# An antibody Fv against a ribonucleotide reductase activator

A phenylalanine flanked by two arginines marks a loop-rich site on the target, the anaerobic ribonucleoside-triphosphate reductase-activating protein from Bacillota. All structures and binding outcomes here are computed, not measured.

Target sequence: MRYAQIRKTDISNGTGIRTSLFVQGCTRKCKGCFNPETWDFEGGHEWNEQAEEEFLTLTAGEHIAGATILGGEPMEPENRRPVRELLRKLKERCPEKNIWMYSSYLFEEIMEFDPKVLQYLDVLVDGPFVEEKKDLNLRFRGSSNQRIIDVKASLESKTVILLEV

Starting Fv: VH: QVQLQQSGPRLVRPSQTLSLTCAISGDSLSKDDVALSWIRQSPSRGLEWLGRTYPVSPELNDYAVSVKSRITVNPDTSRNQFTLQLNSVTPEDTALYYCAREQEFPGFNLFLYWGQGTLVTVSS VL: QSALTQPASVSGSPGQSITISCTGTSSYGSGIFLVTWYQQHPDKAPKVLLYYVSSRLSGVSSRFSGSKSGNTASLTISGLQAEDQADYHCSSQDSDNRFVFGGGTKLTVL

Structure prediction before any mutation:
């Protein structure tokens, strides 16, 4: 896996002040995508133990509410295993921090191909960016078709439960 | 509608502290997703971002490297205001000062809401 | 010495197209390079025209368009009008979310 950027203090991609990881690689390439630089699987930097340790240390910082995984597509096949391993380590080292992930895949699709990832998430923002539904006033969403999902509540109830933000 | 209203002195002597206040209406500084900045403009340097406060976590405030040793940005959530303090000013700090609110989107921020501007002259 | 370099001035006649460049240095070109364009008329605060390089803010004319190649973003104004005479600023963020502005470009409509 490769990544474009680690943001130390991010208010745009989840509640509170967050540490955000922008992964590389996206095959969907949504029209008007916010991060077209992250589509290239060969772009950015190598994800290794040093990068992972940096991310974990930043997320553990006092006054950081949690971590967000986004960028290209975290659920691309090449990204799934490194992302899942990072999420596991976040829960072990930072159990009080919440975890957000953005994915163009729907909750229902992720449940089918990688349900373990959902067990580590607090919030999933799912759905592709749709330029025709773009709205600058949406909190934590680029387009109105996207959902902000309370993952824990959704797993318990076996139905999608939206998070009020 | 979010509106930003600036106040403070327009003349400051060299070596003194420049102090400006920005009052916000139509939004609450007690929210955890708010970031507020000071930006200045001069003919020689154009627009220059100075610093940002996160009102609910001001220990995470961030400042431009060029002014980091002299600047403090302080939120006052009870008055829905935030202040700029720039210490040890010189005539090079003469500029039009703006406060601004960051508008958040997935993956980026921009300044959608600006104060009216305050021209501060640093002169003997 | 802004990390974003713009031409100091550009000019054009009504109905023509002009392009304003914004080039990042290697220190601001590392990672994600996303540009916001601001228009500023005299005695007014800047206002957003384009964000994410090419996305127009609601209410901005389709005569304004943007593009990017590597570390250079471009603002193009087609069908120039007298009201387009203004200063134009590009802006970006680094990985610490610190903002930088270009030096600004004065557009004169002849």
């Amino acid at each position: 896996m490769r990544y474009a950027q680690i943001r130390k203090t991010d208010i745009s991609n989840g509640t509170g002040i967050r540490t955000s990881l922008f992964v590389q690689g996206c095959t969907r390439k949504c029209k008007g995508c916010f991060n077209p630089e992250t589509w290239d699987f060969e772009g950015g930097h190598e994800w290794n133990e040093q990068a992972e340790e940096e991310f974990l240390t930043l997320t553990a910082g006092e006054h950081i509410a949690g971590a967000t995984i986004l960028g290209g597509e975290p659920m691309e096949p090449e990204n799934r295993r490194p992302v899942r391993e990072l999420l596991r380590k976040l829960k072990e080292r930072c159990p009080e921090k919440n975890i957000w992930m953005y994915s163009s895949y729907l909750f229902e699709e992720i449940m089918e191909f990688d349900p373990k990832v959902l067990q580590y998430l607090d919030v999933l923002v799912d759905g592709p960016f749709v330029e025709e539904k773009k709205d600058l006033n949406l909190r934590f969403r680029g387009s109105s078709n996207q959902r902000i999902i309370d993952v824990k509540a959704s797993l318990e109830s076996k139905t999608v439960i939206l998070l009020e933000v | 509608q979010v509106q930003l209203q600036q106040s403070g002195p327009r003349l400051v002597r060299p070596s003194q502290t420049l102090s400006l206040t920005c009052a916000i209406s139509g939004d609450s500084l007690s929210k955890d997703d708010v970031a507020l900045s000071w930006i200045r403009q001069s003919p020689s340097r154009g627009l220059e971002w100075l610093g940002r406060t996160y009102p609910v976590s001001p220990e995470l405030n961030d400042y431009a490297v060029s002014v980091k040793s002299r600047i403090t940005v302080n939120p006052d959530t009870s008055r829905n205001q935030f202040t700029l303090q720039l210490n040890s000013v010189t005539p090079e700090d003469t500029a039009l000062y703006y406060c601004a609110r960051e508008q958040e989107f997935p993956g980026f921020n921009l300044f959608l809401y600006w104060g009216q501007g305050t021209l501060v002259t640093v002169s003997s | 010495q802004s990390a974003l370099t713009q031409p100091a001035s550009v000019s054009g006649s009504p109905g023509q197209s002009i392009t304003i460049s914004c080039t990042g240095t290697s220190s601001y070109g590392s990672g994600i390079f996303l540009v916001t364009w601001y228009q500023q008329h005299p005695d007014k605060a800047p206002k957003v025209l384009l964000y994410y390089v090419s996305s127009r803010l609601s209410g901005v004319s389709s005569r304004f368009s943007g593009s990017k190649s590597g570390n250079t973003a471009s603002l193009t104004i087609s069908g120039l009008q007298a009201e387009d005479q203004a200063d134009y600023h590009c802006s970006s963020q680094d990985s610490d979310n610190r903002f930088v502005f270009g030096g600004g470009t004065k557009l004169t409509v002849l």

Numbering is sequential along each chain. Binder residues carry VH or VL, and all others belong to the target. Each mutant is built on and ranked against the best so far, called the working design.

## The VH loops and their VL neighbours

Q: The starting Fv has no reliable pose, so its contacts are unknown. Is predicted binding weaker or stronger with D to Q at VH position 32 and S to H at VL position 95?

A: Neither. The pose remains uncertain, and the start stays the working design.

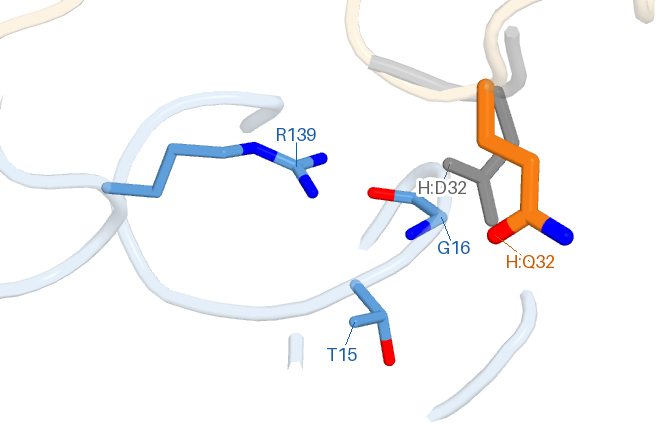
D to Q at VH position 32, with the old side chain gray, the new one orange, and target T15, G16 and R139 blue. Throughout, dashed lines are the polar contacts of just the one model drawn; only those that persist from model to model count as bonds in the text.

Q: Still without known contacts, CDR-H3 takes F to L at VH position 105 and P to V at VH position 106. Is this mutant expected to bind worse?

A: No, better, and it becomes the working design. VH L105 lies against L136 and makes a backbone hydrogen bond to S12, while VH V106 meets Y102 and R141. Removing proline may let the loop settle, but neither substitution is tested alone.

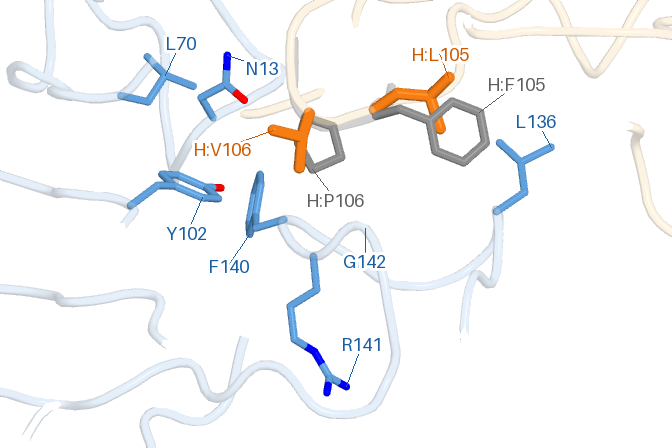
F to L at VH position 105 and P to V at VH position 106, with Y102, L136 and R141.

Q: VH E104 touches S12, and VL Y28 has no lasting contact. Is modelled affinity lower or higher after E to L at VH position 104 and Y to D at VL position 28?

A: Higher, and both carry forward. VH L104 touches I11 as well as S12, while VL D28 stays unengaged. VL G29 gains a backbone hydrogen bond to H45, and VH L105 loses its bond to S12. Leucine plausibly suits nonpolar I11 better than glutamate does, though either substitution could be responsible.

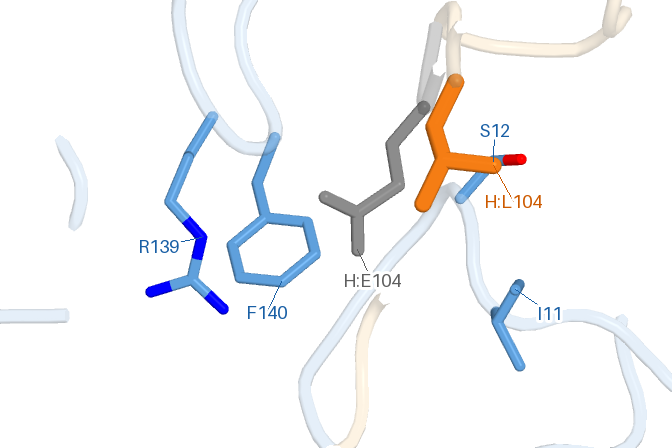
E to L at VH position 104, with I11 and S12.

Q: VH F108 only grazes R7. How does the mutant with F to G at VH position 108 compare with the working design?

A: It is predicted to bind more tightly and is kept. VH G108 also just grazes R7, but VH Y54 gains a hydrogen bond to T9 and VH V106 reaches F140. Trading an idle ring for flexible glycine may help other residues seat.

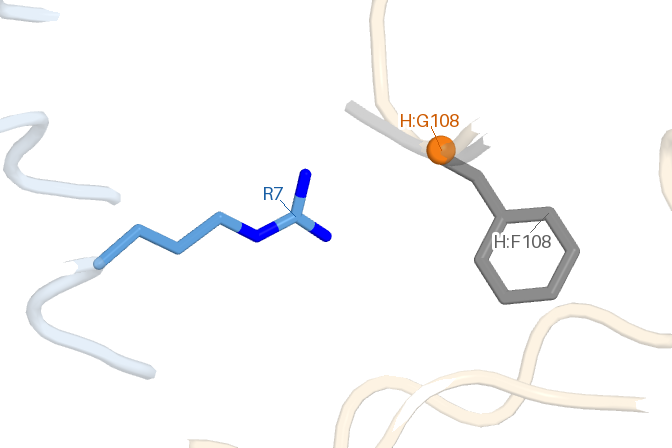
F to G at VH position 108, with R7.

Q: VH L60, in CDR-H2, rests against T9, I17 and H63. Is computed binding weaker or stronger with L to A at this position?

A: Neither, so leucine stays. Alanine retains only H63, and VH Y54 loses its bond to T9, suggesting that the lost contacts contribute little.

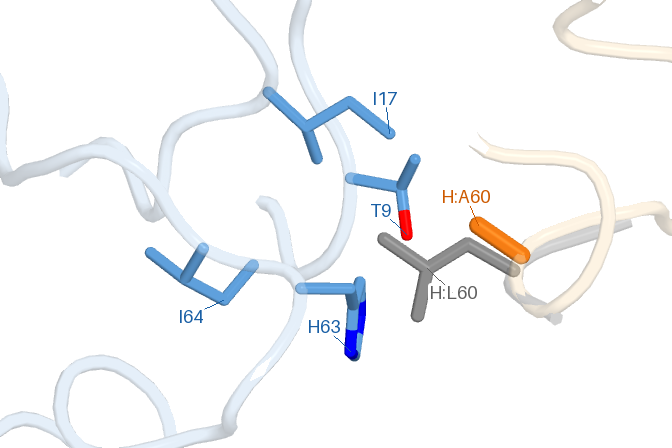
L to A at VH position 60, with T9, I17 and H63.

Q: VH V106 contacts F34, Y102, F140 and R141, and VL I32 contacts A4, Q5 and F22. Is binding predicted to worsen with V to A at VH position 106 and I to G at VL position 32?

A: No, it is about equal, and neither is kept. VH A106 retains F34 and makes backbone hydrogen bonds to R7 and N13, while VL G32 merely brushes N35 and E37. Those bonds and a new salt bridge from VH D32 to R139 may offset the lost packing.

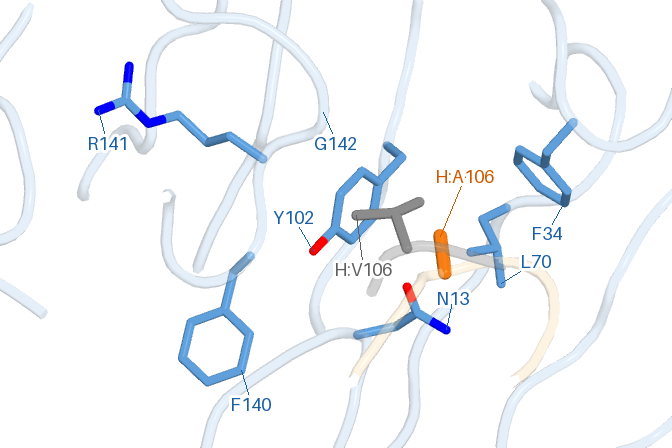
V to A at VH position 106, with N13, F34, Y102 and F140.

Q: VH D33, in CDR-H1, forms a salt bridge with R139, and VH L105 leans on L136. Is predicted affinity lower or higher after D to N at VH position 33 and L to G at VH position 105?

A: Higher, and both join the working design. VH N33 hydrogen-bonds to the backbone of I11, G14 and G16 and nestles against T15, G16 and F140. VH G105 makes little contact, while VH L110 now meets L136. Unlike aspartate, asparagine can donate hydrogen bonds to backbone carbonyls, a likely advantage, although the glycine may also contribute.

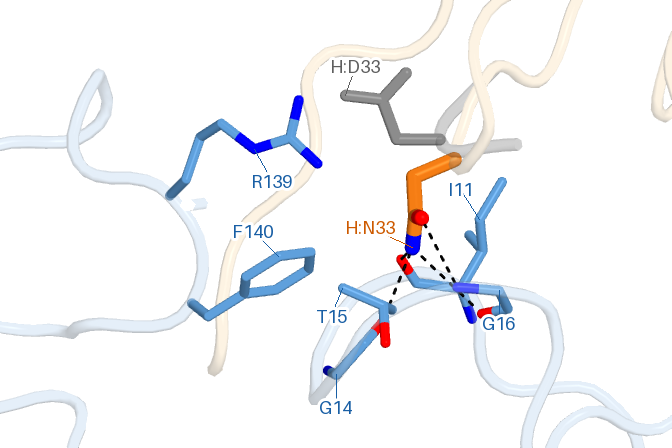
D to N at VH position 33, with I11, G14, G16 and R139.

## CDR-L1, CDR-L3 and the VH contacts

Q: VL G31 scarcely reaches E37. How does the mutant with G to Y at VL position 31 compare with the working design?

A: It is predicted to bind about equally, so glycine stays. Tyrosine makes a backbone-to-backbone hydrogen bond with A4 and lies against A4, G43 and G44, yet these additions bring no evident benefit.

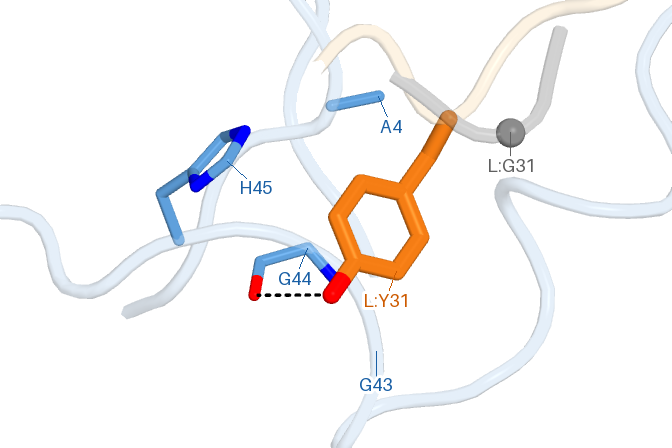
G to Y at VL position 31, with A4, G43 and G44.

Q: VH N33 bonds to the backbone of I11, G14 and G16, while VL G31 skims E37. Is modelled binding weaker or stronger with N to L at VH position 33 and G to N at VL position 31?

A: Weaker, so both are dropped. VH L33 touches I11, G16 and I17, but its side chain cannot hydrogen-bond. That loss probably outweighs the new bonds from VL N31 to A4 and Q24, though the effects are not separated.

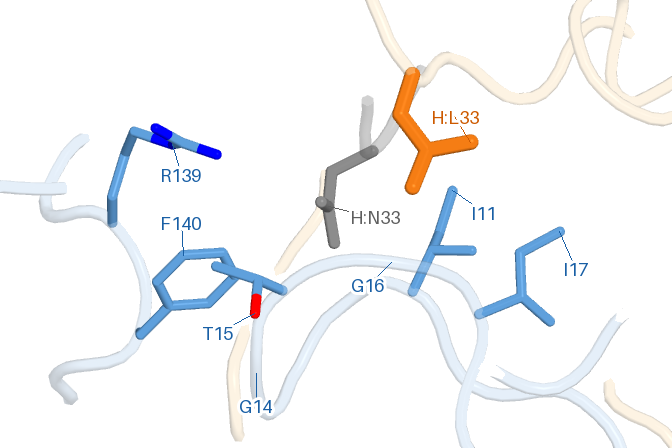
N to L at VH position 33, with I11, G16 and I17.

Q: VH L110 sits against L136, and VL S95 against Q5. Is the mutant with L to S at VH position 110 and S to D at VL position 95 expected to bind worse?

A: Yes, worse, and it is set aside. VH S110 has no stable contact, VL D95 only brushes Q5 and I6, and VL G29 loses its bond to H45. Reduced nonpolar cover on L136, the added charge, or both could be responsible.

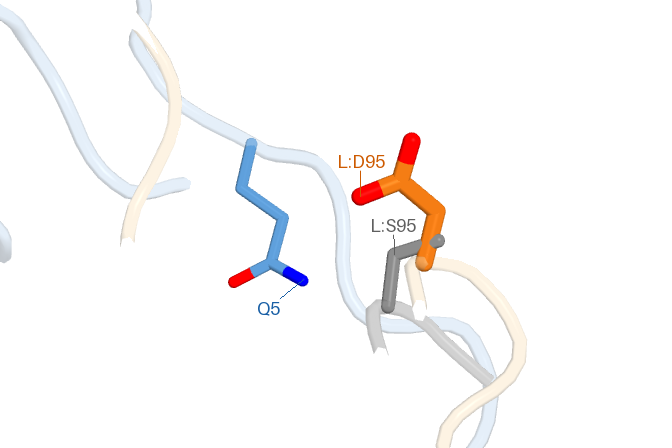
S to D at VL position 95, with Q5.

Q: VH N33 holds the target backbone around G14, and the VL G29 backbone bonds to H45. Is computed affinity lower or higher after N to D at VH position 33 and G to V at VL position 29?

A: Lower, so the working design stands. VH D33 trades the backbone bonds for a salt bridge with R139, and VL V29 lets go of H45. Either loss could explain the drop.

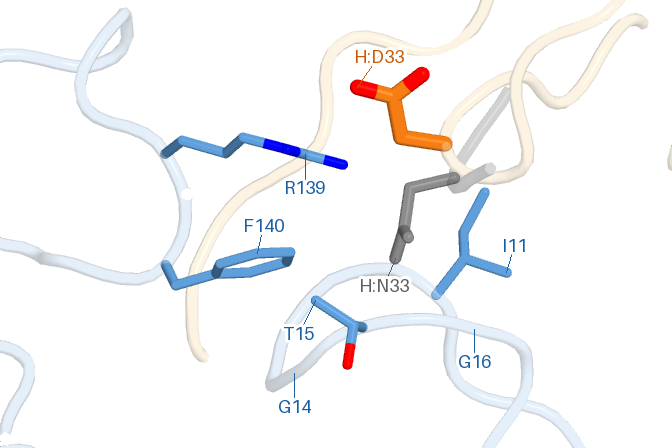
N to D at VH position 33, with G14, G16 and R139.

Q: VL I32 touches A4, Q5 and N35, and VH N33 has its bonds to the target backbone. How does the mutant with N to D at VH position 33 and I to F at VL position 32 compare?

A: It is predicted to bind more weakly than the working design and is dropped. VL F32 keeps those contacts and adds F22 and T38, while VH D33 again pairs with R139. Losing asparagine is the likelier cause, though it is not isolated.

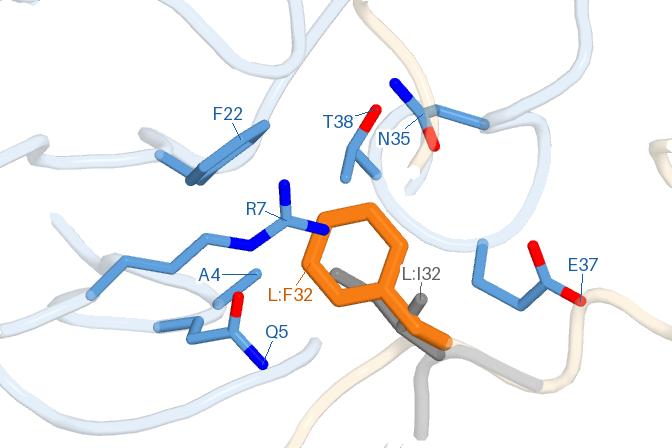
I to F at VL position 32, with A4, Q5, F22 and T38.

Q: VL S95 contacts Q5. Is predicted binding weaker or stronger with S to T at this position?

A: Neither, and serine stays. Threonine only skims Q5 and I6, so close packing here seems dispensable.

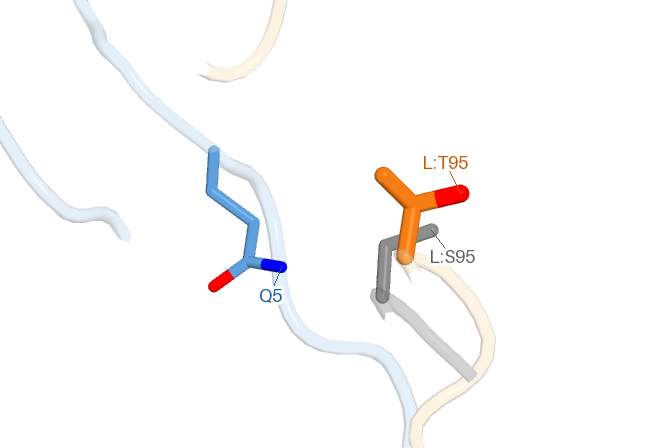
S to T at VL position 95, with Q5.

## Around the target's K134 to R141 loop

Q: VL S55, in CDR-L2, hydrogen-bonds to K134, and VH N33 to the backbone around G14. Is binding expected to worsen with N to Q at VH position 33 and S to W at VL position 55?

A: Yes, and neither is kept. VL W55 bonds to the backbone of target G32 and contacts F34, F129 and K134, but VH Q33 retains only F140. Glutamine may be too long to place its amide, although the tryptophan could also carry a cost.

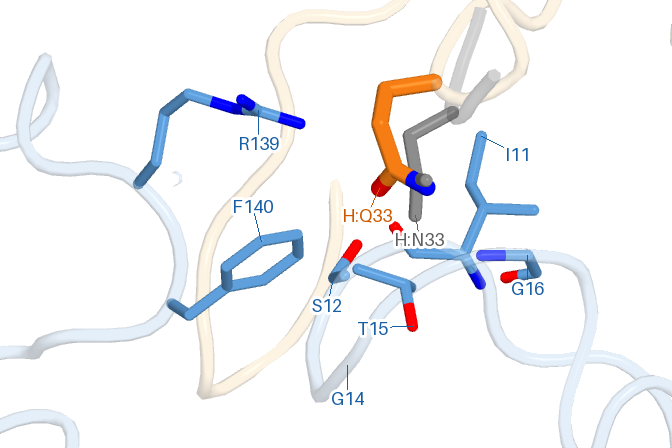
N to Q at VH position 33, with I11, G14, G16 and F140.

Q: The framework residue VL Y51 presses against L136. Is modelled affinity lower or higher after Y to L at VL position 51?

A: Lower, so tyrosine stays. Leucine hardly reaches L136, and VH Q103 and VH L110 also lose their packing there. The ring probably organizes a cluster around L136, which new contacts with F34 elsewhere do not replace.

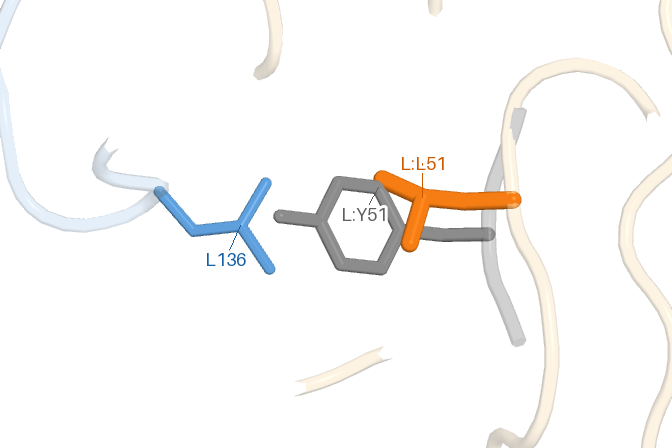
Y to L at VL position 51, with L136.

Q: VH V106 fits against Y102, F140 and R141. How does the mutant with V to W at VH position 106 compare with the working design?

A: It is predicted to bind more weakly, so valine stays. Tryptophan contacts F34 and Y102 but loses F140 and R141, probably because it is too bulky for valine's niche.

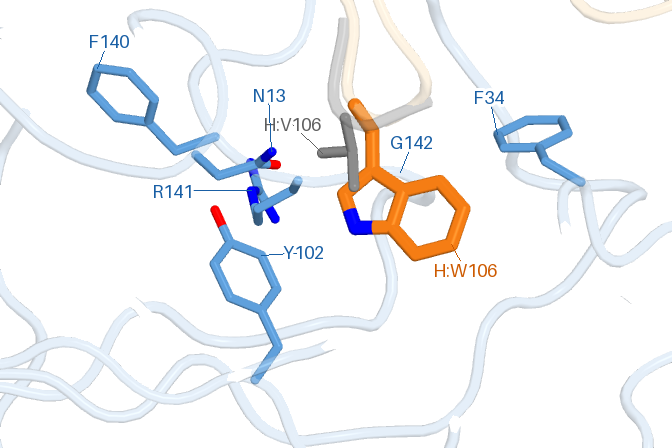
V to W at VH position 106, with F34, Y102, F140 and R141.

## The whole interface

The best design has a confidently modelled interface and is predicted to bind far better than the start. In VH it carries D to N at position 33, E to L at 104, F to G at 105 (by way of L), P to V at 106 and F to G at 108. In VL it carries Y to D at position 28.

Final Fv: VH: QVQLQQSGPRLVRPSQTLSLTCAISGDSLSKDNVALSWIRQSPSRGLEWLGRTYPVSPELNDYAVSVKSRITVNPDTSRNQFTLQLNSVTPEDTALYYCAREQLGVGGNLFLYWGQGTLVTVSS VL: QSALTQPASVSGSPGQSITISCTGTSSDGSGIFLVTWYQQHPDKAPKVLLYYVSSRLSGVSSRFSGSKSGNTASLTISGLQAEDQADYHCSSQDSDNRFVFGGGTKLTVL

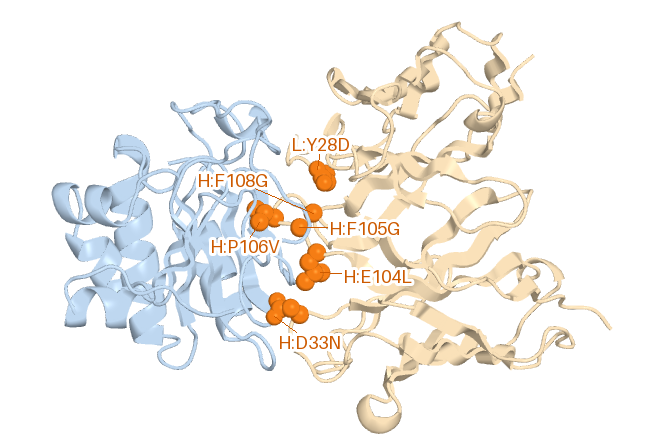
The final complex, with the target pale blue, the binder pale orange and side chains that differ from the start as orange spheres.

The predictions favor a short amide, asparagine, at VH position 33 to bond with the backbone of I11, G14 and G16. Every mutant replacing it ranks lower, though each carries a second substitution. They also favor nonpolar cover for L136, from aromatic VL Y51 alongside VH L110, and a compact side chain at VH position 106 facing Y102, F140 and R141. Glycine is preferred to phenylalanine at VH position 108, while VH L104 against I11 and VH G105 have support only from paired substitutions.

The changes to avoid are great bulk at VH position 106, loss of VH N33 and thinner packing around L136. Extra CDR-L1 contacts near A4 bring no predicted gain by themselves.